The target is a VWA domain-containing protein from Micromonospora, possibly just one domain of it: MLTGWSGVQRSARILTVLDISGSMAARVPGGGTRLDVTLGAAREGAGLLLDNSELGIWVFSTKVDGDRDYREILPVRPLRAQRAALAQRLAEVKVKPKGGTGLYDSTLAAYREARRHWTPGRINLVLVMTDGRNEDAEGIDRKQFLAELATMQDPRRPLPIVFVGLGPDVDPDELNAIAKVTGGQVYRTDQPKGMRQIFFTALAKLSCLPPECRR

The starting design is a 64-residue minibinder: MEEMEKQFEKVLETKDEKDIEKLAKLFKKEGPNAEAYALLLVVFLMANGNEEVAKKFAEIFRKQ

Folding the sequences together gives this model.
């Protein structure tokens, strides 16, 4: 018997940003591609969320929507109204052949969107899954990107960015710098032992809401 | 949280459904943040090539 409605305000508001650049076509051990793993994670993650939790999905590479490096495929709205659309939209996602990794512009845009709609009483989160480093010479550079993120930090309204780095080609200094500015974390699939400890440390931080927890 | 980490290590070692069920129960006991934790765990497991464990965890967690 389902106990039904919990009455708790601890649902999530998550904007997930999925890398679809050319390298995501690389095969992984056990079959499938890096993109297949990413889409599977999005499907399984969405499936366990409550119906009143809000989940949106963007995809990114370079120039996936005119000159924009990112495109919204599912708006951040309650899953109650979106589960069929989510399944359909994920099934339509394909690698952008020869697309680069417009990480900074896409992450900054996603962060601005999540910040603008930050919701009290929910866990607000930006989740980025990528297999590479920023590869967009025409986009914002790392210094400008980090400076823009820093201007948007608000201790009363925490909004961490969590990265999942697929494979060995991510730039750990890059991802760690972004996570540090926003109070988030980086999980790398090529370092599984150390990442378990980091994972549970990050969960402890997410469970702490001001003023009871100190950074 | 230390109990969850130890159980997580056991799940990765054994991949046994009984161990996965124990882990899911521990995540449910986290109360208001249980859902966010479970999401991140499933994403982490999928990304690390532990697809069968992730799917079993998600199924068990959702049904509790």
């Amino acid at each position: 018997m389902l106990t039904g409605w919990s009455g708790v305000q601890r649902s999530a508001r998550i904007l997930t940003v999925l890398d679809i650049s050319g390298s995501m076509a690389a095969r992984v051990p056990g079959g499938g591609t890096r993109l297949d793993v990413t889409l599977g994670a999005a499907r399984e993650g969405a499936g366990l969320l409550l119906d009143n939790s809000e989940l949106g999905i963007w995809v990114f590479s370079t120039k996936v929507d005119g000159d924009r490096d990112y495109r919204e495929i599912l708006p951040v709205r309650p899953l109650r109204a979106q589960r069929a659309a989510l399944a359909q939209r994920l099934a339509e996602v394909k690698v952008k052949p020869k697309g680069g990794t417009g990480l900074y512009d896409s992450t900054l845009a996603a962060y601005r969107e999540a910040r603008r709609h930050w919701t009290p009483g929910r866990i607000n989160l930006v989740l980025v899954m990528t297999d590479g480093r920023n590869e967009d010479a025409e986009g914002i550079d790392r210094k400008q990107f980090l400076a823009e993120l820093a201007t948007m930090q608000d201790p009363r309204r925490p909004l961490p960015i969590v990265f999942v780095g697929l494979g060995p080609d991510v730039d750990p200094d890059e991802l760690n710098a972004i996570a540090k500015v926003t109070g988030g974390q980086v999980y790398r699939t090529d370092q599984p032992k150390g990442m378990r400890q980091i994972f549970f440390t990050a969960l402890a931080k997410l469970s702490c809401l001001p003023p009871e927890c100190r950074r | 949280m230390e109990e969850m980490e130890k159980q997580f290590e056991k799940v990765l070692e054994t991949k046994d459904e009984k161990d996965i069920e124990k882990l899911a129960k521990l995540f449910k006991k986290e109360g208001p943040n249980a859902e966010a934790y479970a999401l991140l765990l499933v994403v982490f497991l999928m990304a690390n090539g532990n697809e069968e464990v992730a799917k079993k965890f998600a199924e068990i967690f959702r049904k509790q």

The site is a largely hydrophobic surface built from helices and strands. The binder's third helix lies across it, meeting the target's Glu44, Leu48 and Leu49 on one side and Met195, Phe199 and Leu203 on the other. The binder's first helix covers the target's Arg196 and Phe200, while its fourth reaches Glu44 and Leu48.

Every structure and binding effect here is computed, and nothing has been measured. Each variant makes one swap in the best design so far, the incumbent, and is compared with it.

The predicted affinity conferred by L41G falls far below that of the incumbent, which is the starting design. Leu41, in the binder's third helix, rests against the target's Phe199. With glycine there, no reliable bound arrangement emerges, so there are no new contacts to inspect. Glycine removes the side chain that meets the ring and also tends to destabilize helices, and either effect could contribute. Leucine stays.

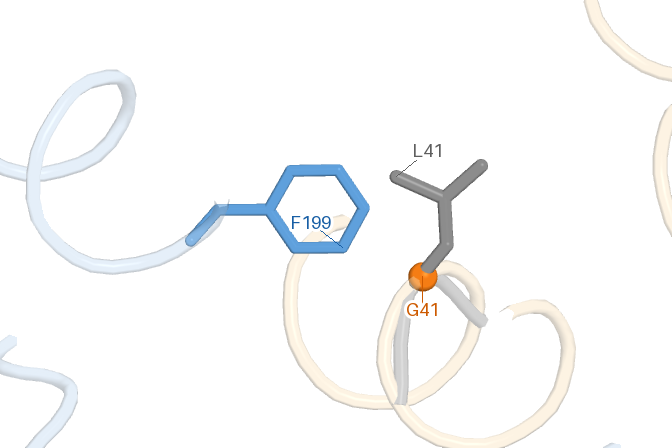
L41G beside the target's Phe199, with the old side chain in gray, the new residue in orange and the target in blue. These views use one predicted model apiece and draw its polar contacts as dashes; the text follows the consensus of the predictions, so the two can differ.

F8R likely makes the design a much looser binder than the incumbent. In the first helix, Phe8 touches both Arg196 and Phe200 of the target. Arginine keeps only the Arg196 contact, and the binder's Leu41 also slips away from the target's Phe199. The probable cost is giving up hydrophobic contact with Phe200 while bringing two positive side chains together. The swap is dropped.

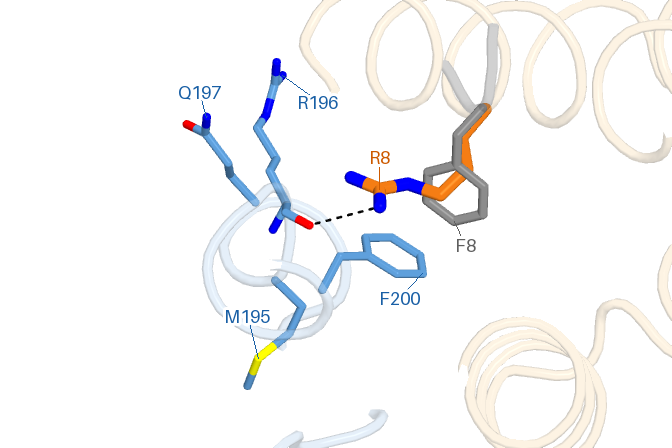
F8R with the target's Met195, Arg196, Gln197 and Phe200.

One would expect the E5R variant to bind the target more tightly than the incumbent does. This first-helix position lies against the target's Phe200 before and after the swap. The differences are nearby: the binder's Phe27 now reaches Phe200 and its Phe44 reaches the target's Arg196, although its Glu9 loses some contact with that arginine. Arginine can lie favorably along an aromatic ring, which may help this region settle, but the contacts alone do not establish the cause. E5R is carried forward.

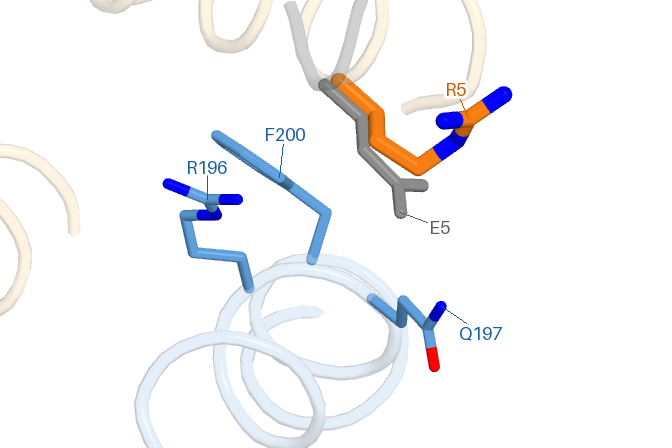
E5R near the target's Arg196, Gln197 and Phe200.

With K55E, modelled affinity trails the incumbent's by a wide margin. Lys55, in the binder's fourth helix, sits against the target's Glu44, and the glutamate version cannot be placed on the target with confidence. Charge repulsion is the natural inference, since the swap turns a complementary pair into two neighboring acids. Lysine is retained.

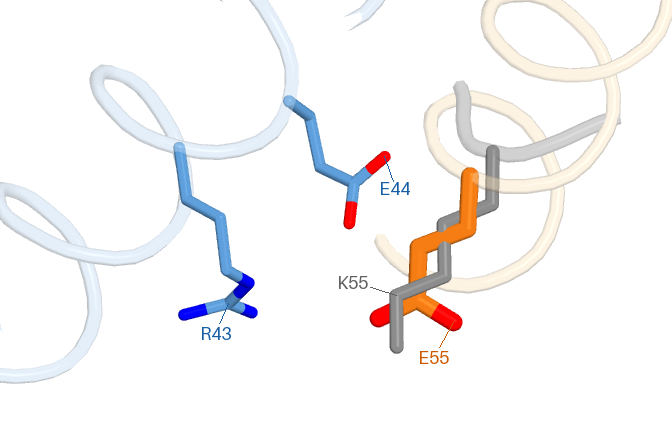
K55E alongside the target's Arg43 and Glu44.

N48M is predicted to make a tighter binder than the incumbent. The binder's Asn48, toward the end of the third helix, touches the target's Thr189. Methionine keeps that contact and extends to the target's Pro192. A longer, flexible, nonpolar side chain plausibly suits the proline ring better than a short amide does. The incumbent now carries E5R+N48M.

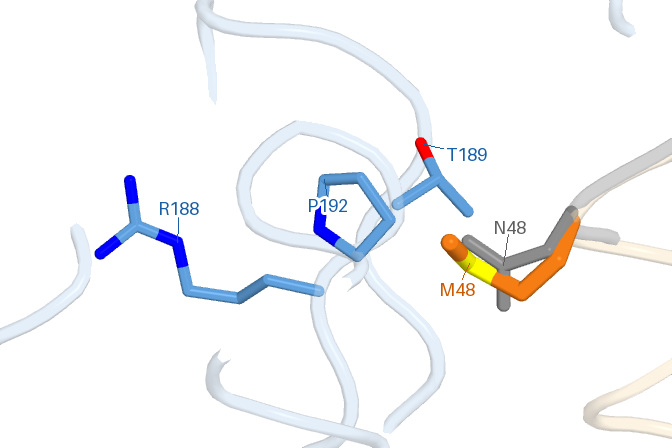
N48M with the target's Arg188, Thr189 and Pro192.

The P32D variant would be expected to bind more weakly than the incumbent. Pro32, in the loop before the binder's third helix, touches the target's Val8 and Arg10 and shares a backbone hydrogen bond with Arg10. Aspartate still touches Arg10 and bonds to its backbone, but it leaves Val8, and some binder contacts with the target's Ile14 and Leu48 disappear. Proline's rigid ring may position the loop in a way that an acid next to arginine cannot make up for. Proline stays.

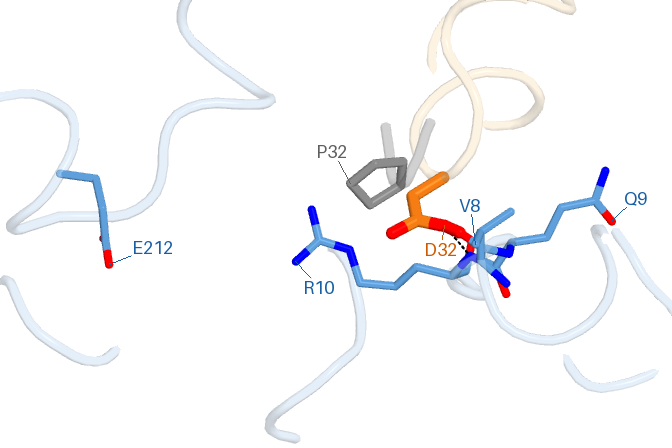
P32D among the target's Val8, Gln9, Arg10 and Glu212.

The affinity computed for L41Y is far lower than the incumbent's. Tyrosine touches the target's Phe199 just as leucine does, but its surroundings rearrange. The binder's Phe8 and Phe27 pick up Phe199, while its Met1, Met4 and Phe27 all lose the target's Phe200. The larger ring seems to disturb the way the binder covers Phe200. Taken with the glycine result, this suggests that position 41 needs a hydrophobic side chain of about leucine's size, and leucine remains.

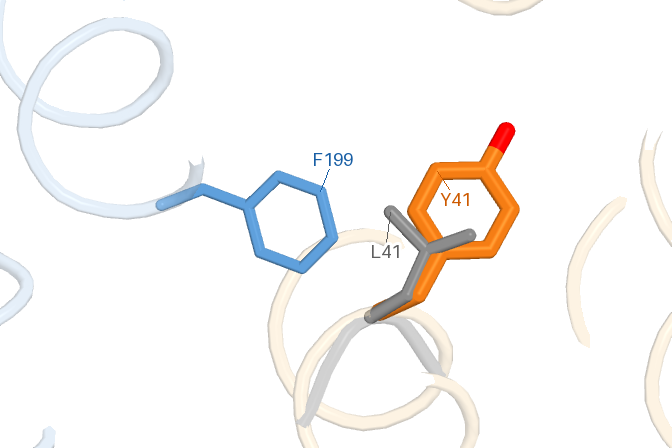
L41Y next to the target's Phe199.

A47L likely loosens binding greatly relative to the incumbent. Ala47, in the third helix, only grazes the target's Val37, Val164, Leu166 and Thr189. Leucine makes full contact with these and with the target's Ala41 and Met129. Elsewhere, however, the binder's Phe27, Leu40 and Val43 lose their respective target partners Phe200, Leu203 and Met129. There may be too little room for leucine, so that fitting it in shifts the rest of the binder. Alanine is kept.

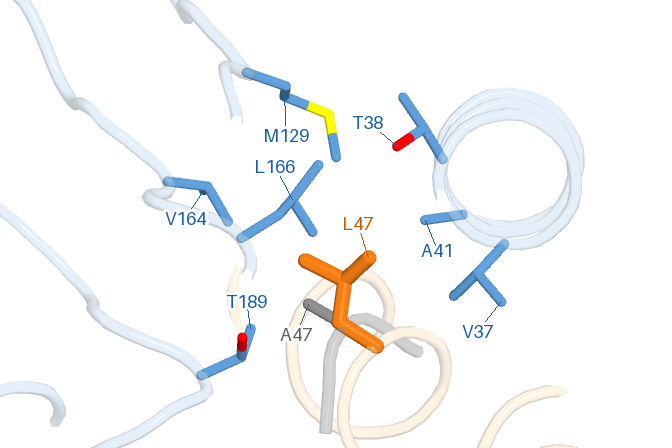
A47L surrounded by the target's Val37, Ala41, Met129, Val164, Leu166 and Thr189.

One would expect the V42R variant to hold the target much more weakly than the incumbent. Val42, in the middle of the third helix, nestles against the target's Glu44 and Leu48. An arginine might seem a good partner for that glutamate, but the variant yields no trustworthy bound structure. Most likely a long, charged side chain cannot fit where the two helices approach so closely. The incumbent is unchanged.

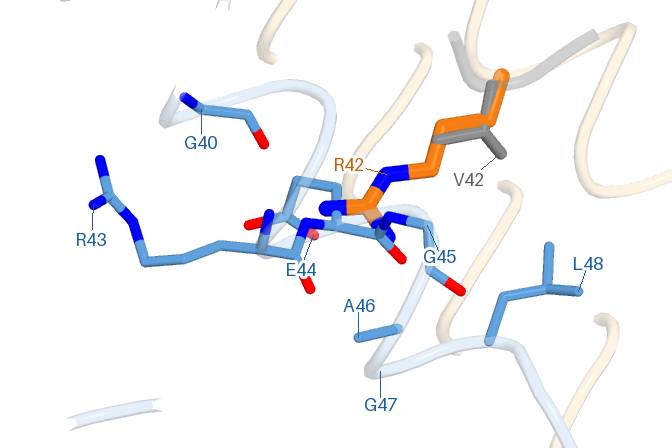
V42R laid onto the earlier design's pose, with target residues including Arg43, Glu44 and Leu48.

N33D confers a predicted affinity far short of the incumbent's. Asn33, at the start of the third helix, touches the target's Ser207. Aspartate instead forms a salt bridge with the target's Arg10 and touches Ile123. Meanwhile the binder's Tyr37 loses its hydrogen bond to the backbone of the target's Leu203, its Leu40 loses contact with the same residue, and its Arg62 loses a hydrogen bond to the target backbone. The new charge pair may pull the binder out of a better overall fit. Asparagine stays.

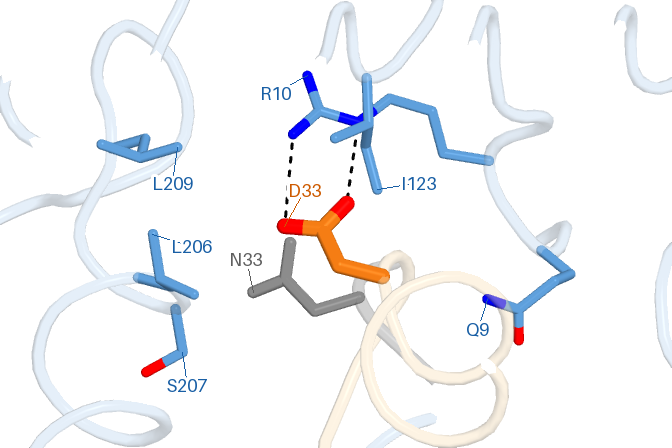
N33D with target residues including Arg10, Ile123, Leu206 and Ser207.

R62V is predicted to produce a far looser binder than the incumbent. In the fourth helix, Arg62 donates a hydrogen bond to the backbone of the target's Leu49 and forms a salt bridge with Asp51, though it also lies near the target's positive Arg83. Valine replaces all this with a nonpolar contact to the target's Leu48, which the binder's Phe57 stops touching. The polar links appear to be worth much more than any relief from charge repulsion, and arginine is retained.

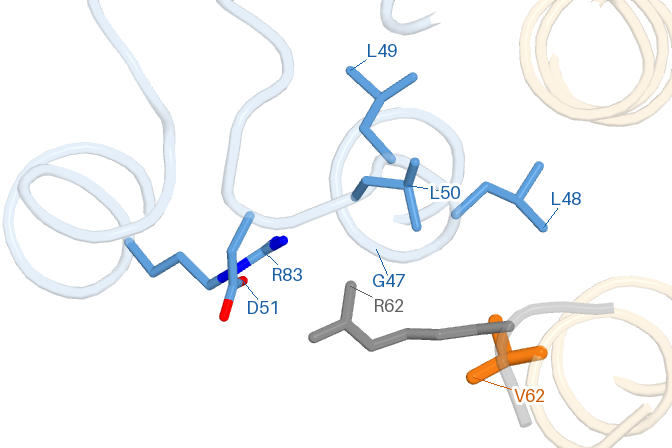
R62V beside the target's Gly47 through Asp51 and Arg83.

Compared with the incumbent, the R5V variant is expected to bind more weakly. Valine preserves this first-helix position's contact with the target's Phe200 and adds one with Arg196, while the binder's Met1 loses the target's Ala204. These small changes do not clearly explain the result. Glutamate and valine both touch Phe200 and both fare worse than arginine, so length combined with positive charge may be what matters. Arg5 stays.

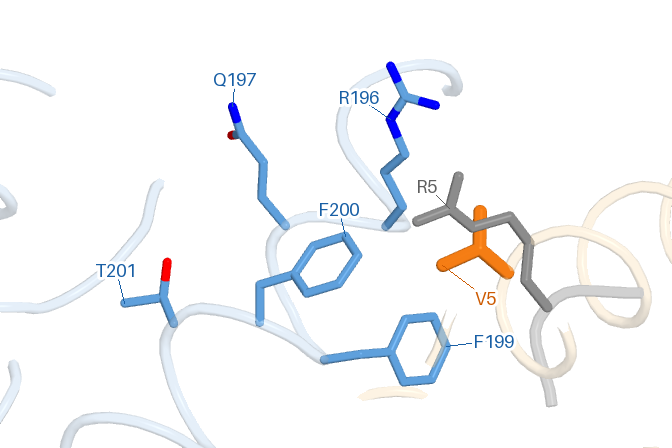
R5V near target residues including Arg196, Phe199 and Phe200.

The modelled affinity of F61V lags far behind the incumbent's. Phe61, in the fourth helix, leans on the target's Leu48. Valine still reaches it and also touches the target's Trp5, but the binder's Phe57 loses Leu48 and its Arg62 loses the hydrogen bond to the target's Leu49 backbone. The large ring probably supports its neighbors' placement in a way that a short, branched side chain cannot, and valine is also less at home in a helix. The swap is discarded.

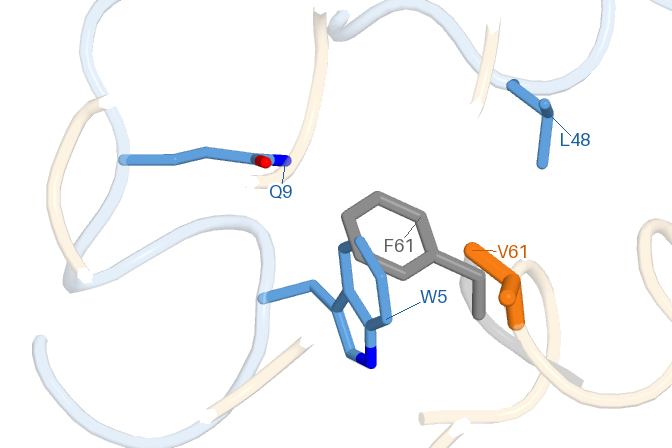
F61V with the target's Trp5, Gln9 and Leu48.

L39F likely makes the design a tighter binder than the incumbent. Leu39, in the third helix, fits among the target's Ile14, Gly45 and Leu49. Phenylalanine keeps all of these and reaches Leu127 on a target strand, which the binder's Val43 now touches too. This hydrophobic pocket seems to have spare room, since the larger side chain enters without costing contacts elsewhere. The incumbent becomes E5R+N48M+L39F.

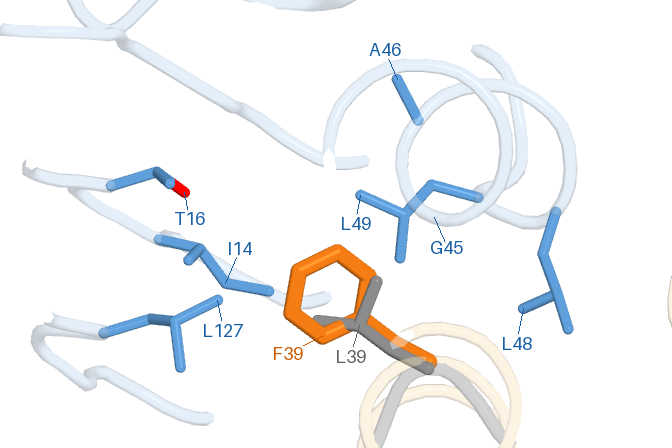
L39F among target residues including Ile14, Gly45, Leu49 and Leu127.

One would expect the F8L variant to bind about as tightly as the incumbent. Leucine gives up the contact that the binder's Phe8 makes with the target's Arg196 but holds on to Phe200. Arginine at this first-helix position does the reverse and fares far worse, which suggests that nonpolar contact with Phe200 is the main job and that it does not require a ring. With no clear gain, Phe8 remains.

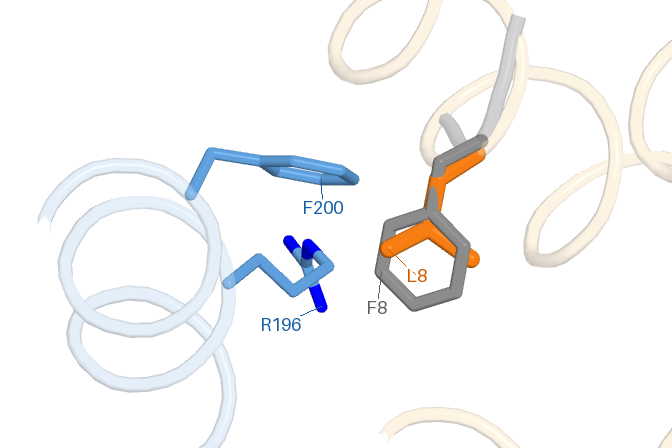
F8L beside the target's Arg196 and Phe200.

The predicted affinity conferred by A58L roughly equals the incumbent's. Ala58, in the fourth helix, touches the target's Leu48, and leucine extends that reach to Glu44 and Gly47. The binder's Arg62 also gains the target's Leu50, while its Phe44 loses the target's Arg196. The position apparently has room for extra bulk but draws no net benefit from it. Alanine stays.

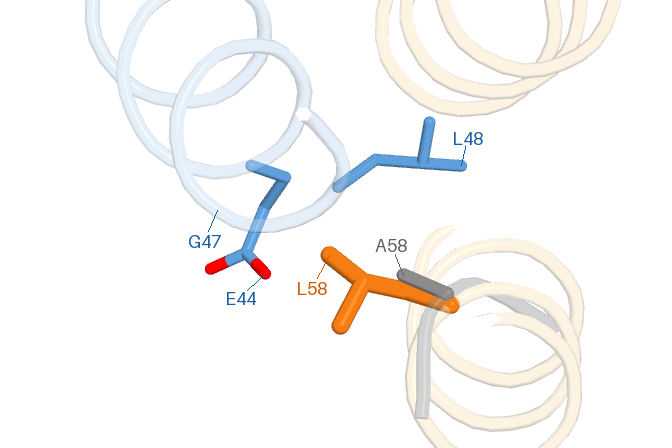
A58L with the target's Glu44, Gly47 and Leu48.

E35A is predicted to leave the design a looser binder than the incumbent. Glu35, early in the third helix, lies against the target's Leu49 and Leu50 and forms hydrogen bonds with the Leu50 backbone and Ser53. Alanine loses all of these. New hydrogen bonds run from the binder's backbone at Ala35 and Gly31 to the target's Gln9, but they seem not to replace the glutamate's hold on the Leu50 loop. Glutamate is kept.

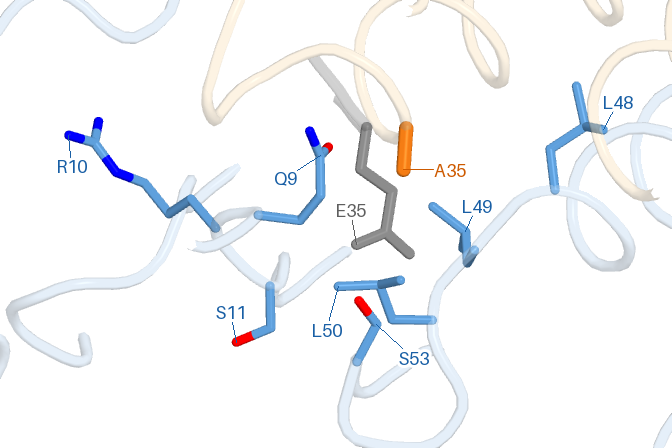
E35A with target residues including Gln9, Leu49, Leu50 and Ser53.

The best design overall is E5R+L39F+N48M: MEEMRKQFEKVLETKDEKDIEKLAKLFKKEGPNAEAYAFLLVVFLMAMGNEEVAKKFAEIFRKQ

It is predicted to bind far better than the starting design, and its interface is modelled with confidence.

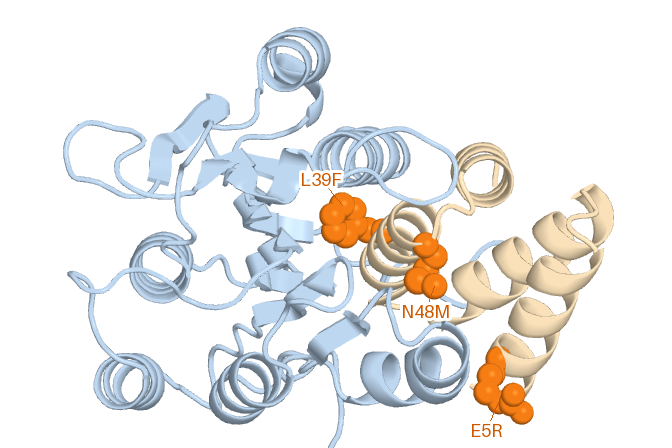
The whole final complex, with the target in pale blue, the binder in pale orange and the side chains of E5R+L39F+N48M as orange spheres.

For this target, the predictions favor a binder whose third helix carries hydrophobic side chains closely matched to the available space. Phenylalanine at position 39 reaches the target's Leu127, and methionine at 48 reaches its Pro192. Between them, the preference is for leucine at 41, compact valine at 42 and small alanine at 47. In the first helix, the predictions favor covering the target's Phe200, with arginine at position 5 and either phenylalanine or leucine at 8. In the fourth, they favor phenylalanine at 61 against the target's Leu48, while 58 accepts alanine or leucine.

Around that core, the favored binder residues are Pro32 and neutral Asn33 at the entrance to the third helix, Glu35 and Arg62 for hydrogen bonds to the target backbone, and Lys55 opposite the target's Glu44. The predictions argue against an acid at 32, 33 or 55, arginine at 8 or 42, extra bulk at 41 or 47, and trimming the side chains at 5, 35, 41, 61 or 62. Above all, they favor new contacts that leave the binder's hold on the target's Leu48, Phe200 and Leu203 intact.